# Designing a minibinder against a DUF306 protein

A phenylalanine sits on a strand of the DUF306 domain-containing protein from Trypanosomatidae, offering its aromatic ring to a binder. Around it lie polar and charged side chains and a methionine-rich loop.

The target sequence: MEMKSLIGKYRVLSVNGRPAPAGVTVEFKPGENSGTIQMHAKVANFMNGQLKLGNRKLSGTLVSTMMLGSDDLMNIENALSQGFMDGMAYTVHDGGKLTLKSNTHTIKLVPA

The starting design, a helical minibinder of 77 residues: HNYSPEEEAMMKQLEAKLKDPEVQKIEVNAFKDPEVRQEFEEEIAEARKNGDTLKADGLQLIYDYFVYNPEMKKLIQ

In silico complex, binder last:
């Protein structure tokens, strides 16, 4: 089950090769409906979404609490938001490492 | 605490956003998780401790909307 390999807590390691600030996390949990995955992230703000899993992509709208934070953190929030809105390709690697790829960003995550 | 016009607009926009059914659907599911509720409580307290009143008030507004509003409270239980 592809969803099972995604479930868990992650630390964002880098975005487009640039190291992410400490404490940036993403969690995936089973969604309310079949074929969905619930996302909770802490970046500058809290971000939540219900994502559809299909076509080897995760897609959906994220809701964030406020638009307050440093430029680096807000850039990460924008990468996540736009990437999932457009459809985020995912690759699960050995050791539970995860790569998310959008049209404009590559996000590398490691198990937290 | 007196907000600047920009801060007042941000709070008003936040209030309107919470009434959006799509926002409500997403946030109701998030607030079902006790860990998410705890994170909000901790972040509110930290923001107040640091004097970040806008952040604390904004987070408190969201938290109260889902945890204490009778309509939303029913959905997250």
């Amino acid at each position: 089950m592809e969803m099972k390999s995604l479930i868990g807590k992650y630390r964002v390691l880098s975005v487009n090769g640039r190291p992410a600030p400490a404490g940036v996390t993403v969690e995936f949990k089973p969604g309310e409906n079949s074929g969905t995955i619930q996302m909770h992230a802490k970046v500058a703000n809290f971000m939540n979404g219900q994502l559809k899993l299909g076509n080897r992509k995760l897609s959906g709208t994220l809701v964030s609490t406020m638009m307050l934070g440093s430029d680096d953190l807000m850039n990460i929030e924008n990468a996540l938001s736009q990437g999932f809105m457009d459809g985020m390709a995912y690759t699960v690697h050995d050791g539970g490492k995860l790569t998310l790829k959008s049209n404009t960003h590559t996000i590398k995550l490691v198990p937290a | 605490h007196n907000y600047s016009p920009e801060e007042e607009a941000m709070m008003k926009q936040l209030e309107a956003k919470l009434k959006d059914p799509e926002v409500q659907k997403i946030e109701v599911n998030a607030f079902k998780d006790p860990e998410v509720r705890q994170e909000f409580e901790e972040e509110i307290a930290e923001a107040r401790k640091n004097g970040d009143t806008l952040k604390a008030d904004g987070l408190q507004l969201i938290y109260d909307y889902f945890v204490y509003n009778p309509e939303m409270k029913k959905l997250i239980q």

Every structure and binding effect here is computed, not measured. At the start, the binder's third and fourth helices cover that ring, the target's Phe46, while its second helix lies across the target's Asn48 and Val63. Each variant changes the best binder so far, called the template.

1. What happens when methionine 10 goes to leucine, glutamate 35 to isoleucine and glutamate 39 to asparagine? In the first helix, Met10 rests on the target's Met66 and Leu68. In the third, Glu35 pairs with target Lys9, and Glu39 hydrogen-bonds to target His40. The variant is predicted to bind far worse. Both polar links disappear and Leu10 only grazes target Leu68, so several losses probably add up.

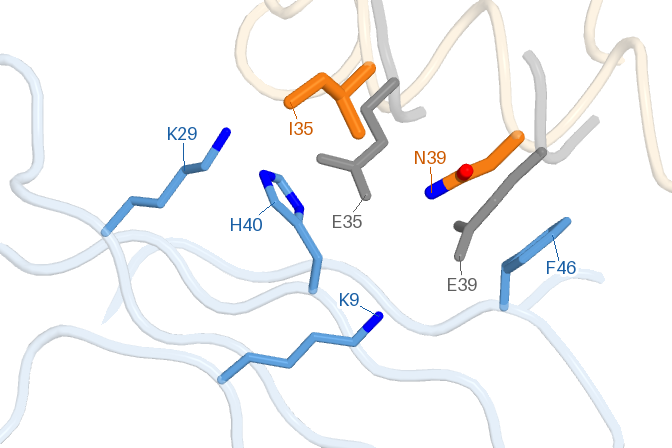
Glutamate 39 to asparagine and glutamate 35 to isoleucine, with old side chains gray, new ones orange, and target Lys9, Lys29, His40 and Phe46 blue. Dashes in these pictures mark polar contacts in a single prediction; some don't hold up in repeat predictions, and the text doesn't count them.

2. How does the binder take isoleucine 26 to leucine, glutamate 39 to glutamine and phenylalanine 40 to methionine? Ile26, in the second helix, lies against target Asn48, Gly49 and Val63, while Glu39 and Phe40 share target Phe46. The set is computed to be strongly unfavorable. No reliable binding arrangement emerges, so contacts cannot say which change is responsible.

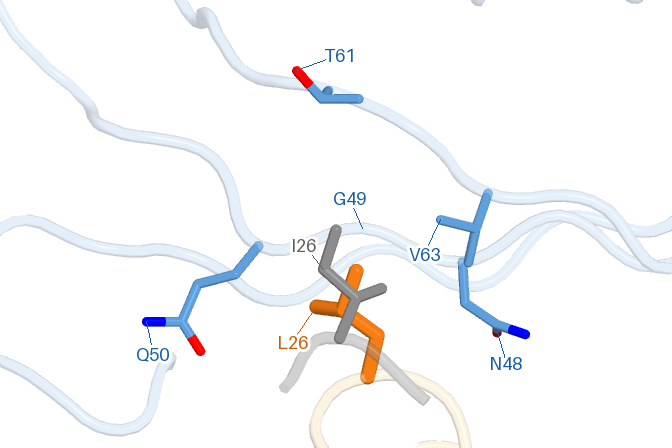
Isoleucine 26 to leucine, beside target Asn48, Gly49 and Val63.

3. What about lysine 17 to phenylalanine with phenylalanine 40 to tryptophan? Lys17, in the first helix, hydrogen-bonds to the backbone of target Ser64, and Phe40 touches target Phe46 and Thr65. This pair is predicted to be harmful. Trp40 keeps the same partners, but Phe17 meets target Val63 with a ring that cannot donate the hydrogen bond. Binder Asn29 also loses its bond to target Glu32, and either loss could matter.

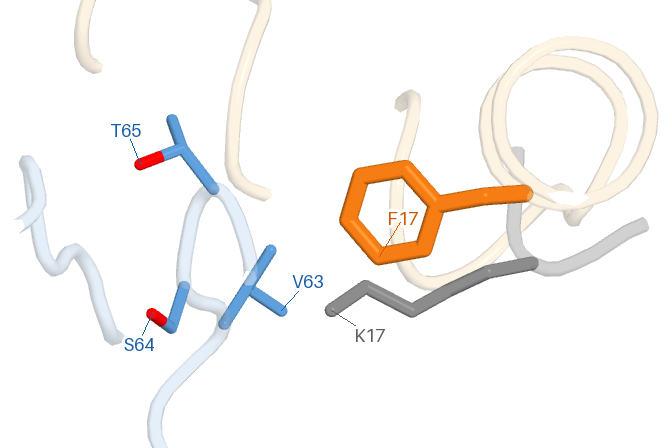
Lysine 17 to phenylalanine, near target Val63, Ser64 and Thr65.

4. What follows from valine 23 to threonine and glutamate 43 to methionine? Val23, in the second helix, touches target Val63, and Glu43, in the third, forms a salt bridge with target Lys42. The design is predicted to bind worse. It settles in a different position, with Met43 against target Pro19, perhaps because the old packing and charge pair helped locate it.

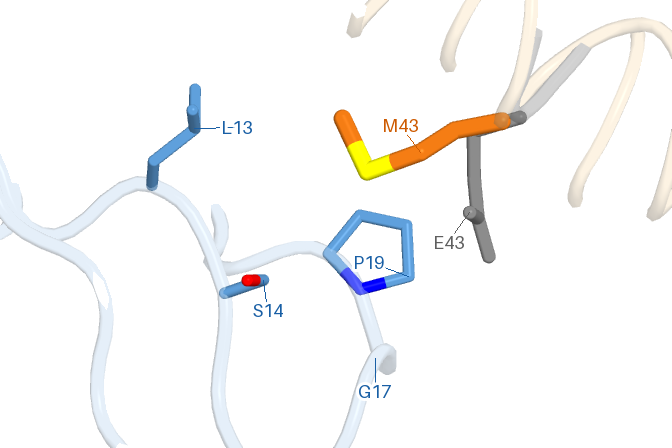
Glutamate 43 to methionine, with the old binder laid onto the new pose near target Leu13, Ser14, Gly17 and Pro19.

5. How do glutamate 39 to histidine, leucine 54 to glycine and glycine 58 to serine fare? Glu39 bonds to target His40. In the fourth helix, Leu54 covers target Met66 and Leu68, and Gly58 skims that same methionine. Together the changes are predicted to be very harmful, and the binder cannot be placed with confidence. Glycine removes a nonpolar side chain and tends to loosen helices, which may contribute.

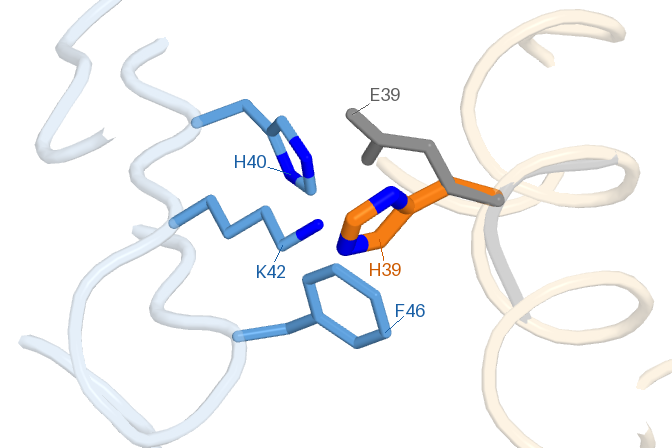
Glutamate 39 to histidine, laid onto the earlier pose beside target His40, Lys42 and Phe46.

6. What if phenylalanine 40 to tryptophan comes with methionine 72 to phenylalanine? Phe40 sits on target Phe46 and Thr65, while Met72, in the fifth helix, has no lasting target contact. The result is computed to be unfavorable. Trp40 keeps those partners and Phe72 finds none. As in variant 3, binder Asn29 loses its bond to target Glu32, hinting that the larger ring disturbs the fit, though tryptophan is never tested alone.

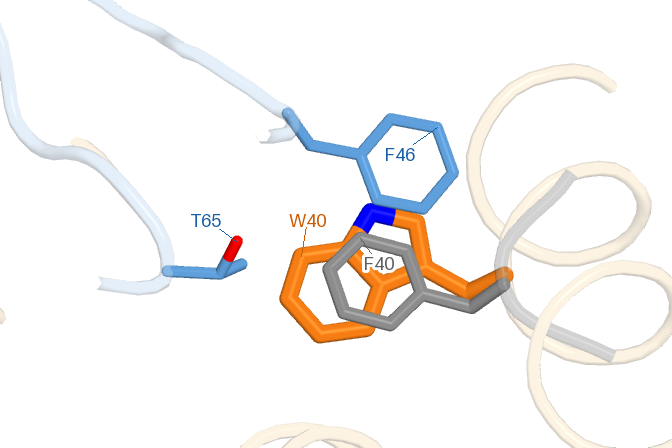
Phenylalanine 40 to tryptophan, with target Phe46 and Thr65.

7. What comes of glutamine 13 to isoleucine and lysine 17 to glutamate? Both lie in the first helix, where Gln13 has no steady partner and Lys17 bonds to the backbone of target Ser64. This variant is predicted to bind worse. Ile13 stays unengaged, and Glu17 merely brushes target Met66. Glutamate cannot donate the backbone hydrogen bond, a likely source of the cost.

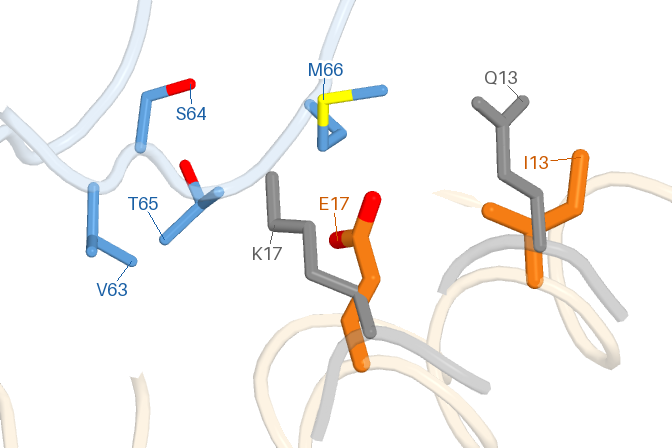
Lysine 17 to glutamate and glutamine 13 to isoleucine, by target Val63, Ser64, Thr65 and Met66.

8. And lysine 17 to threonine with isoleucine 26 to methionine? Lys17 reaches target Ser64, and Ile26 fits against target Asn48, Gly49 and Val63. The combination is computed to be highly unfavorable. Thr17 seems too short to reach the target, and Met26 trades target Asn48 for Gln50. Binder Glu27 and Leu59 also lose packing, suggesting a wider disturbance along the target's loop.

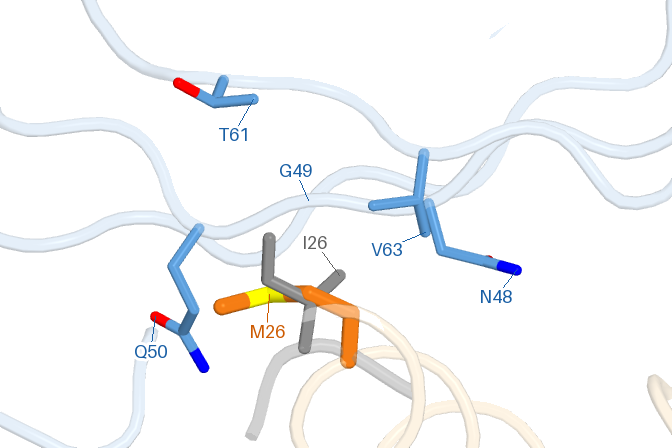
Isoleucine 26 to methionine, among target Asn48, Gly49, Gln50 and Val63.

9. What does lysine 25 to arginine do alone? Lys25, in the second helix, makes no consistent contact with the target. The change is predicted to be helpful, and this variant becomes the template. Arg25 forms a salt bridge with target Glu32. The charge is the same as before, so arginine's longer reach and broader charged tip probably explain the gain.

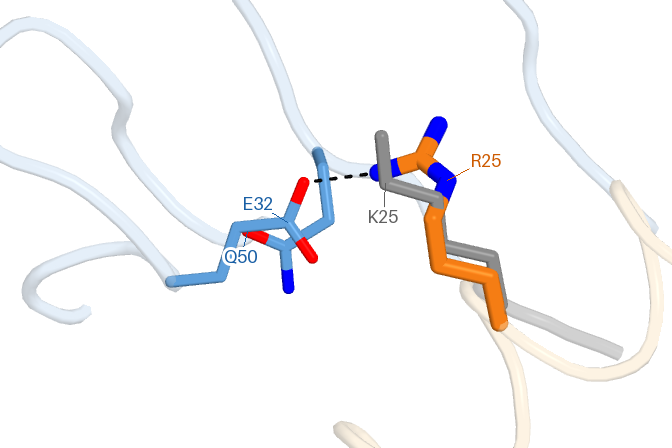
Lysine 25 to arginine, with target Glu32 and Gln50.

10. How does asparagine 50 to alanine play out? Asn50 belongs to the third helix and has no regular partner on the target. The change is predicted to be harmless but brings no clear gain, so the template stays. Ala50 is equally unengaged, which likely explains why little happens.

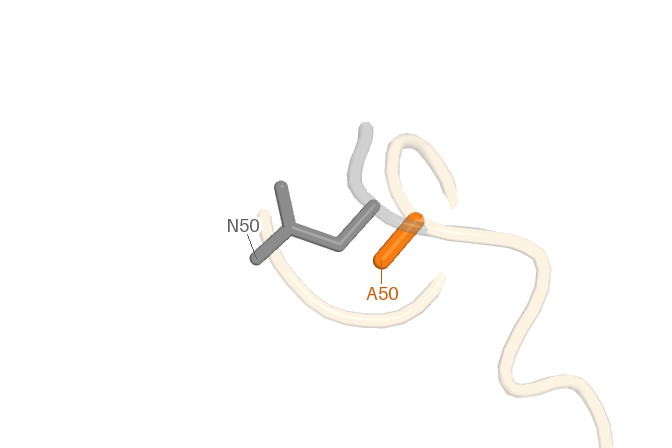
Asparagine 50 to alanine, with no target residue close enough to draw.

11. What is the effect of glutamate 43 to aspartate? Glu43 pairs with target Lys42 and leans on target Phe46. The variant is predicted to bind about as well as the template and is not kept. Asp43 preserves both interactions, so a shorter acid apparently serves here too.

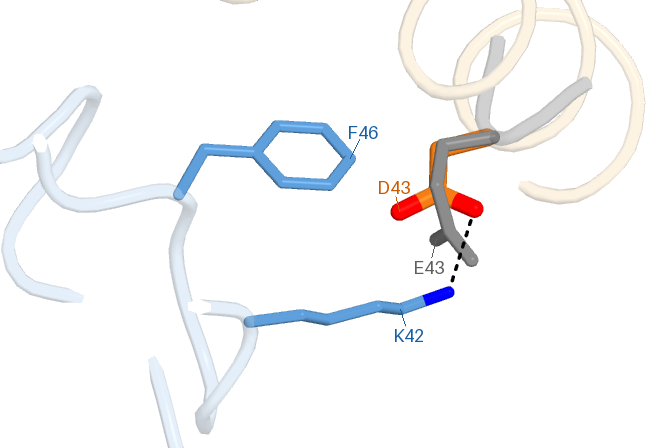
Glutamate 43 to aspartate, next to target Lys42 and Phe46.

12. Where do glutamate 39 to isoleucine and phenylalanine 40 to serine lead? Glu39 bonds to target His40, and both old residues touch target Phe46. The design is predicted to bind far worse, and its position on the target is uncertain. Plausibly, losing a hydrogen-bonding group and a large nonpolar side chain together leaves little to hold this patch.

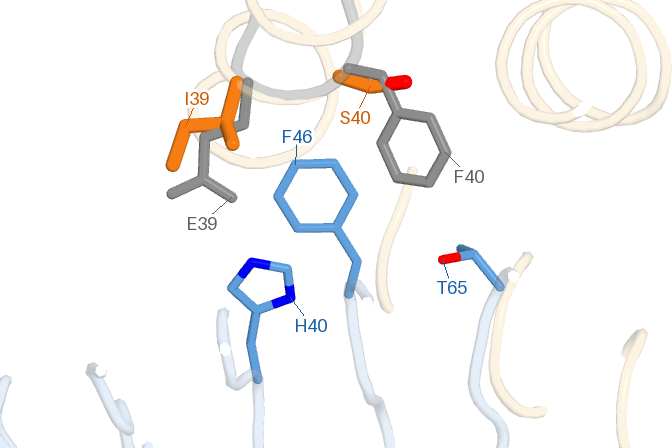
Glutamate 39 to isoleucine and phenylalanine 40 to serine, laid onto the earlier pose by target His40, Phe46 and Thr65.

13. What about lysine 17 to histidine? Lys17 donates its hydrogen bond to the backbone of target Ser64. This change is computed to be neutral, leaving the template as it is. His17 keeps the bond and adds contact with target Met66, while binder Asn29 loses its backbone bond to target Gln38. Keeping the link to the loop may be what separates histidine from the earlier replacements.

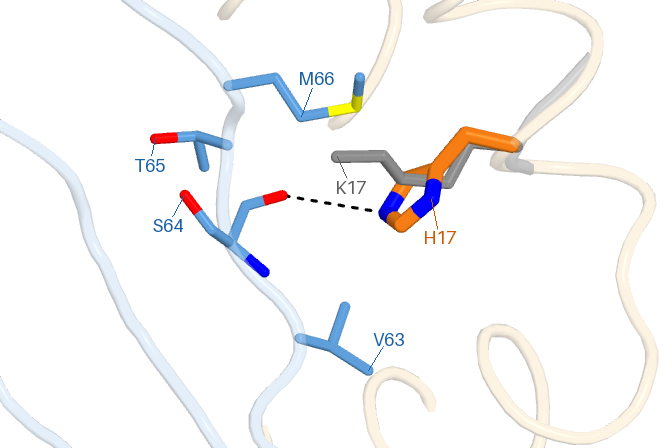
Lysine 17 to histidine, alongside target Val63, Ser64, Thr65 and Met66.

14. How does the binder respond to alanine 30 to glycine, phenylalanine 40 to glutamine and leucine 54 to lysine? Ala30, in the second helix, touches target Asn48, Phe40 meets target Phe46 and Thr65, and Leu54 meets target Met66. The trio is predicted to be severely harmful. There is no dependable complex to inspect, but each change removes nonpolar character from a different helix, a plausible cause.

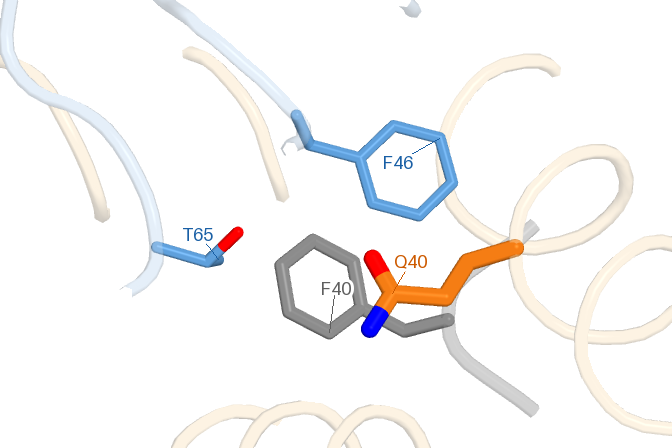
Phenylalanine 40 to glutamine, near target Phe46 and Thr65.

15. What results from asparagine 29 to leucine? In the second helix, Asn29 hydrogen-bonds to target Glu32, touches target Gln50 and bonds through its backbone to target Gln38. The change is predicted to be harmless, without displacing the template. Leu29 keeps all these neighbors but replaces the side-chain bond with packing, and binder Lys17 picks up target Met66. That side-chain bond therefore looks replaceable.

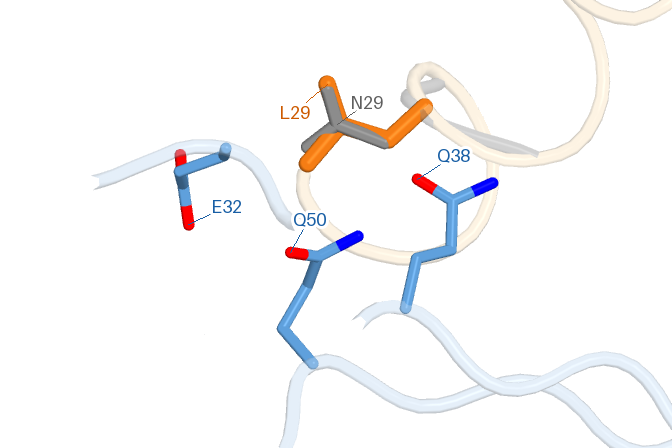
Asparagine 29 to leucine, with target Glu32, Gln38 and Gln50.

16. What if asparagine 29 goes to alanine and isoleucine 62 to valine? Asn29 contacts target Glu32, Gln38 and Gln50, and Ile62, in the fourth helix, rests on target Thr65. The pair is computed to be favorable, giving a new template. Ala29 keeps the backbone bond and touches target Glu32, whose salt bridge passes from binder Arg25 to binder Lys32. Val62 hardly reaches target Thr65. These contacts do not clearly explain the gain.

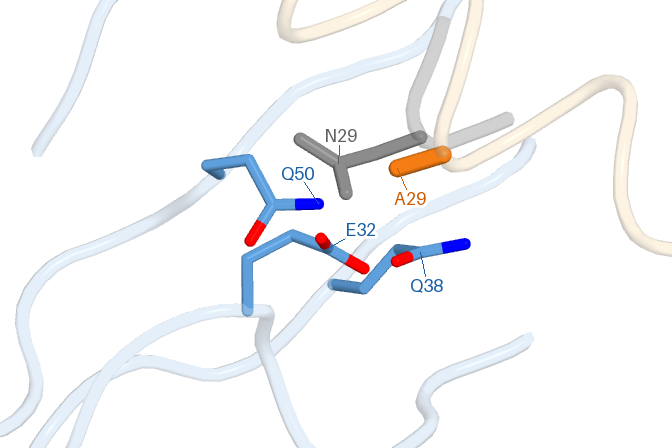
Asparagine 29 to alanine, beside target Glu32, Gln38 and Gln50.

17. What does glutamate 6 to glycine do? Glu6 lies early in the first helix, without a stable target contact. The variant is predicted to bind about the same, and the template stands. Gly6 has no steady partner either, so the interface probably feels little difference.

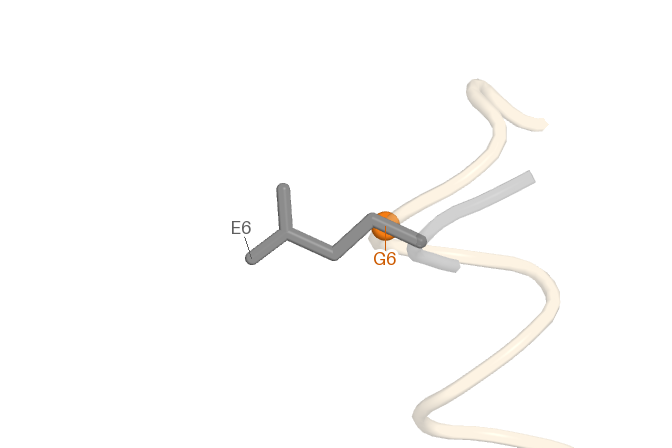
Glutamate 6 to glycine, with no target residue near enough to show.

18. How do alanine 29 to arginine, glutamate 39 to aspartate and phenylalanine 40 to isoleucine fare? Ala29 contacts target Glu32 and Gln38, Glu39 bonds to target His40, and Phe40 lies on target Phe46 and Thr65. This variant is predicted to bind better and becomes the template. Arg29 gives up the backbone bond but forms a salt bridge with target Glu32 and touches target Gln50. Asp39 retains the histidine bond, and Ile40 still meets target Phe46. Elsewhere, binder Glu35 pairs with target Lys29, and binder Ile26 shifts from target Asn48 and Gly49 to Thr61. The new charge pairs may help, but no change can be credited alone.

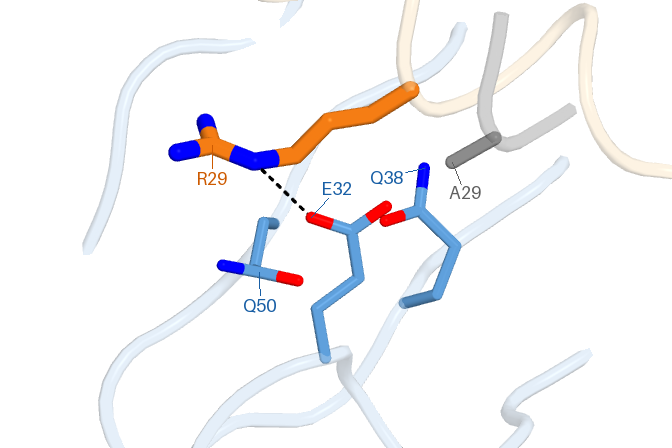
Alanine 29 to arginine, near target Glu32, Gln38 and Gln50.

Variant 18 is the best design overall and is predicted to bind far better than the start. It carries Arg25, Arg29, Asp39, Ile40 and Val62, and its interface is modelled with confidence.

Its sequence: HNYSPEEEAMMKQLEAKLKDPEVQRIEVRAFKDPEVRQDIEEEIAEARKNGDTLKADGLQLVYDYFVYNPEMKKLIQ

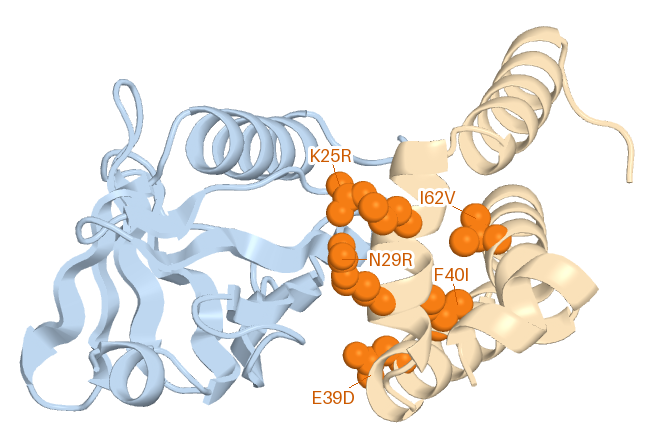
The final complex, with the target pale blue, the binder pale orange and side chains that differ from the start as orange spheres.

So what does this target want? Around its Phe46, the predictions favor nonpolar packing flanked by acids: isoleucine or phenylalanine at binder position 40, and aspartate or glutamate at 39 and 43 to meet target His40 and Lys42. Along the target's loop from Val63 to Leu68, they favor nonpolar side chains at binder positions 10, 23, 26, 54 and 59, mostly on the evidence of contacts and combined changes. Binder position 17 suits a donor that reaches the backbone of target Ser64, either lysine or histidine.

Near target Glu32, the predictions favor positive charge on the binder's second helix. Arginine at 25 is the only gain isolated by a single change, although binder Arg29 and Lys32 hold that role in the final design.

The predictions disfavor variants with polar residues, methionine or tryptophan at binder position 40, no acid at 39, leucine or methionine at 26, or glycine or lysine at 54. All of these come with other changes, so they are cautions about a position and do not prove any one residue at fault.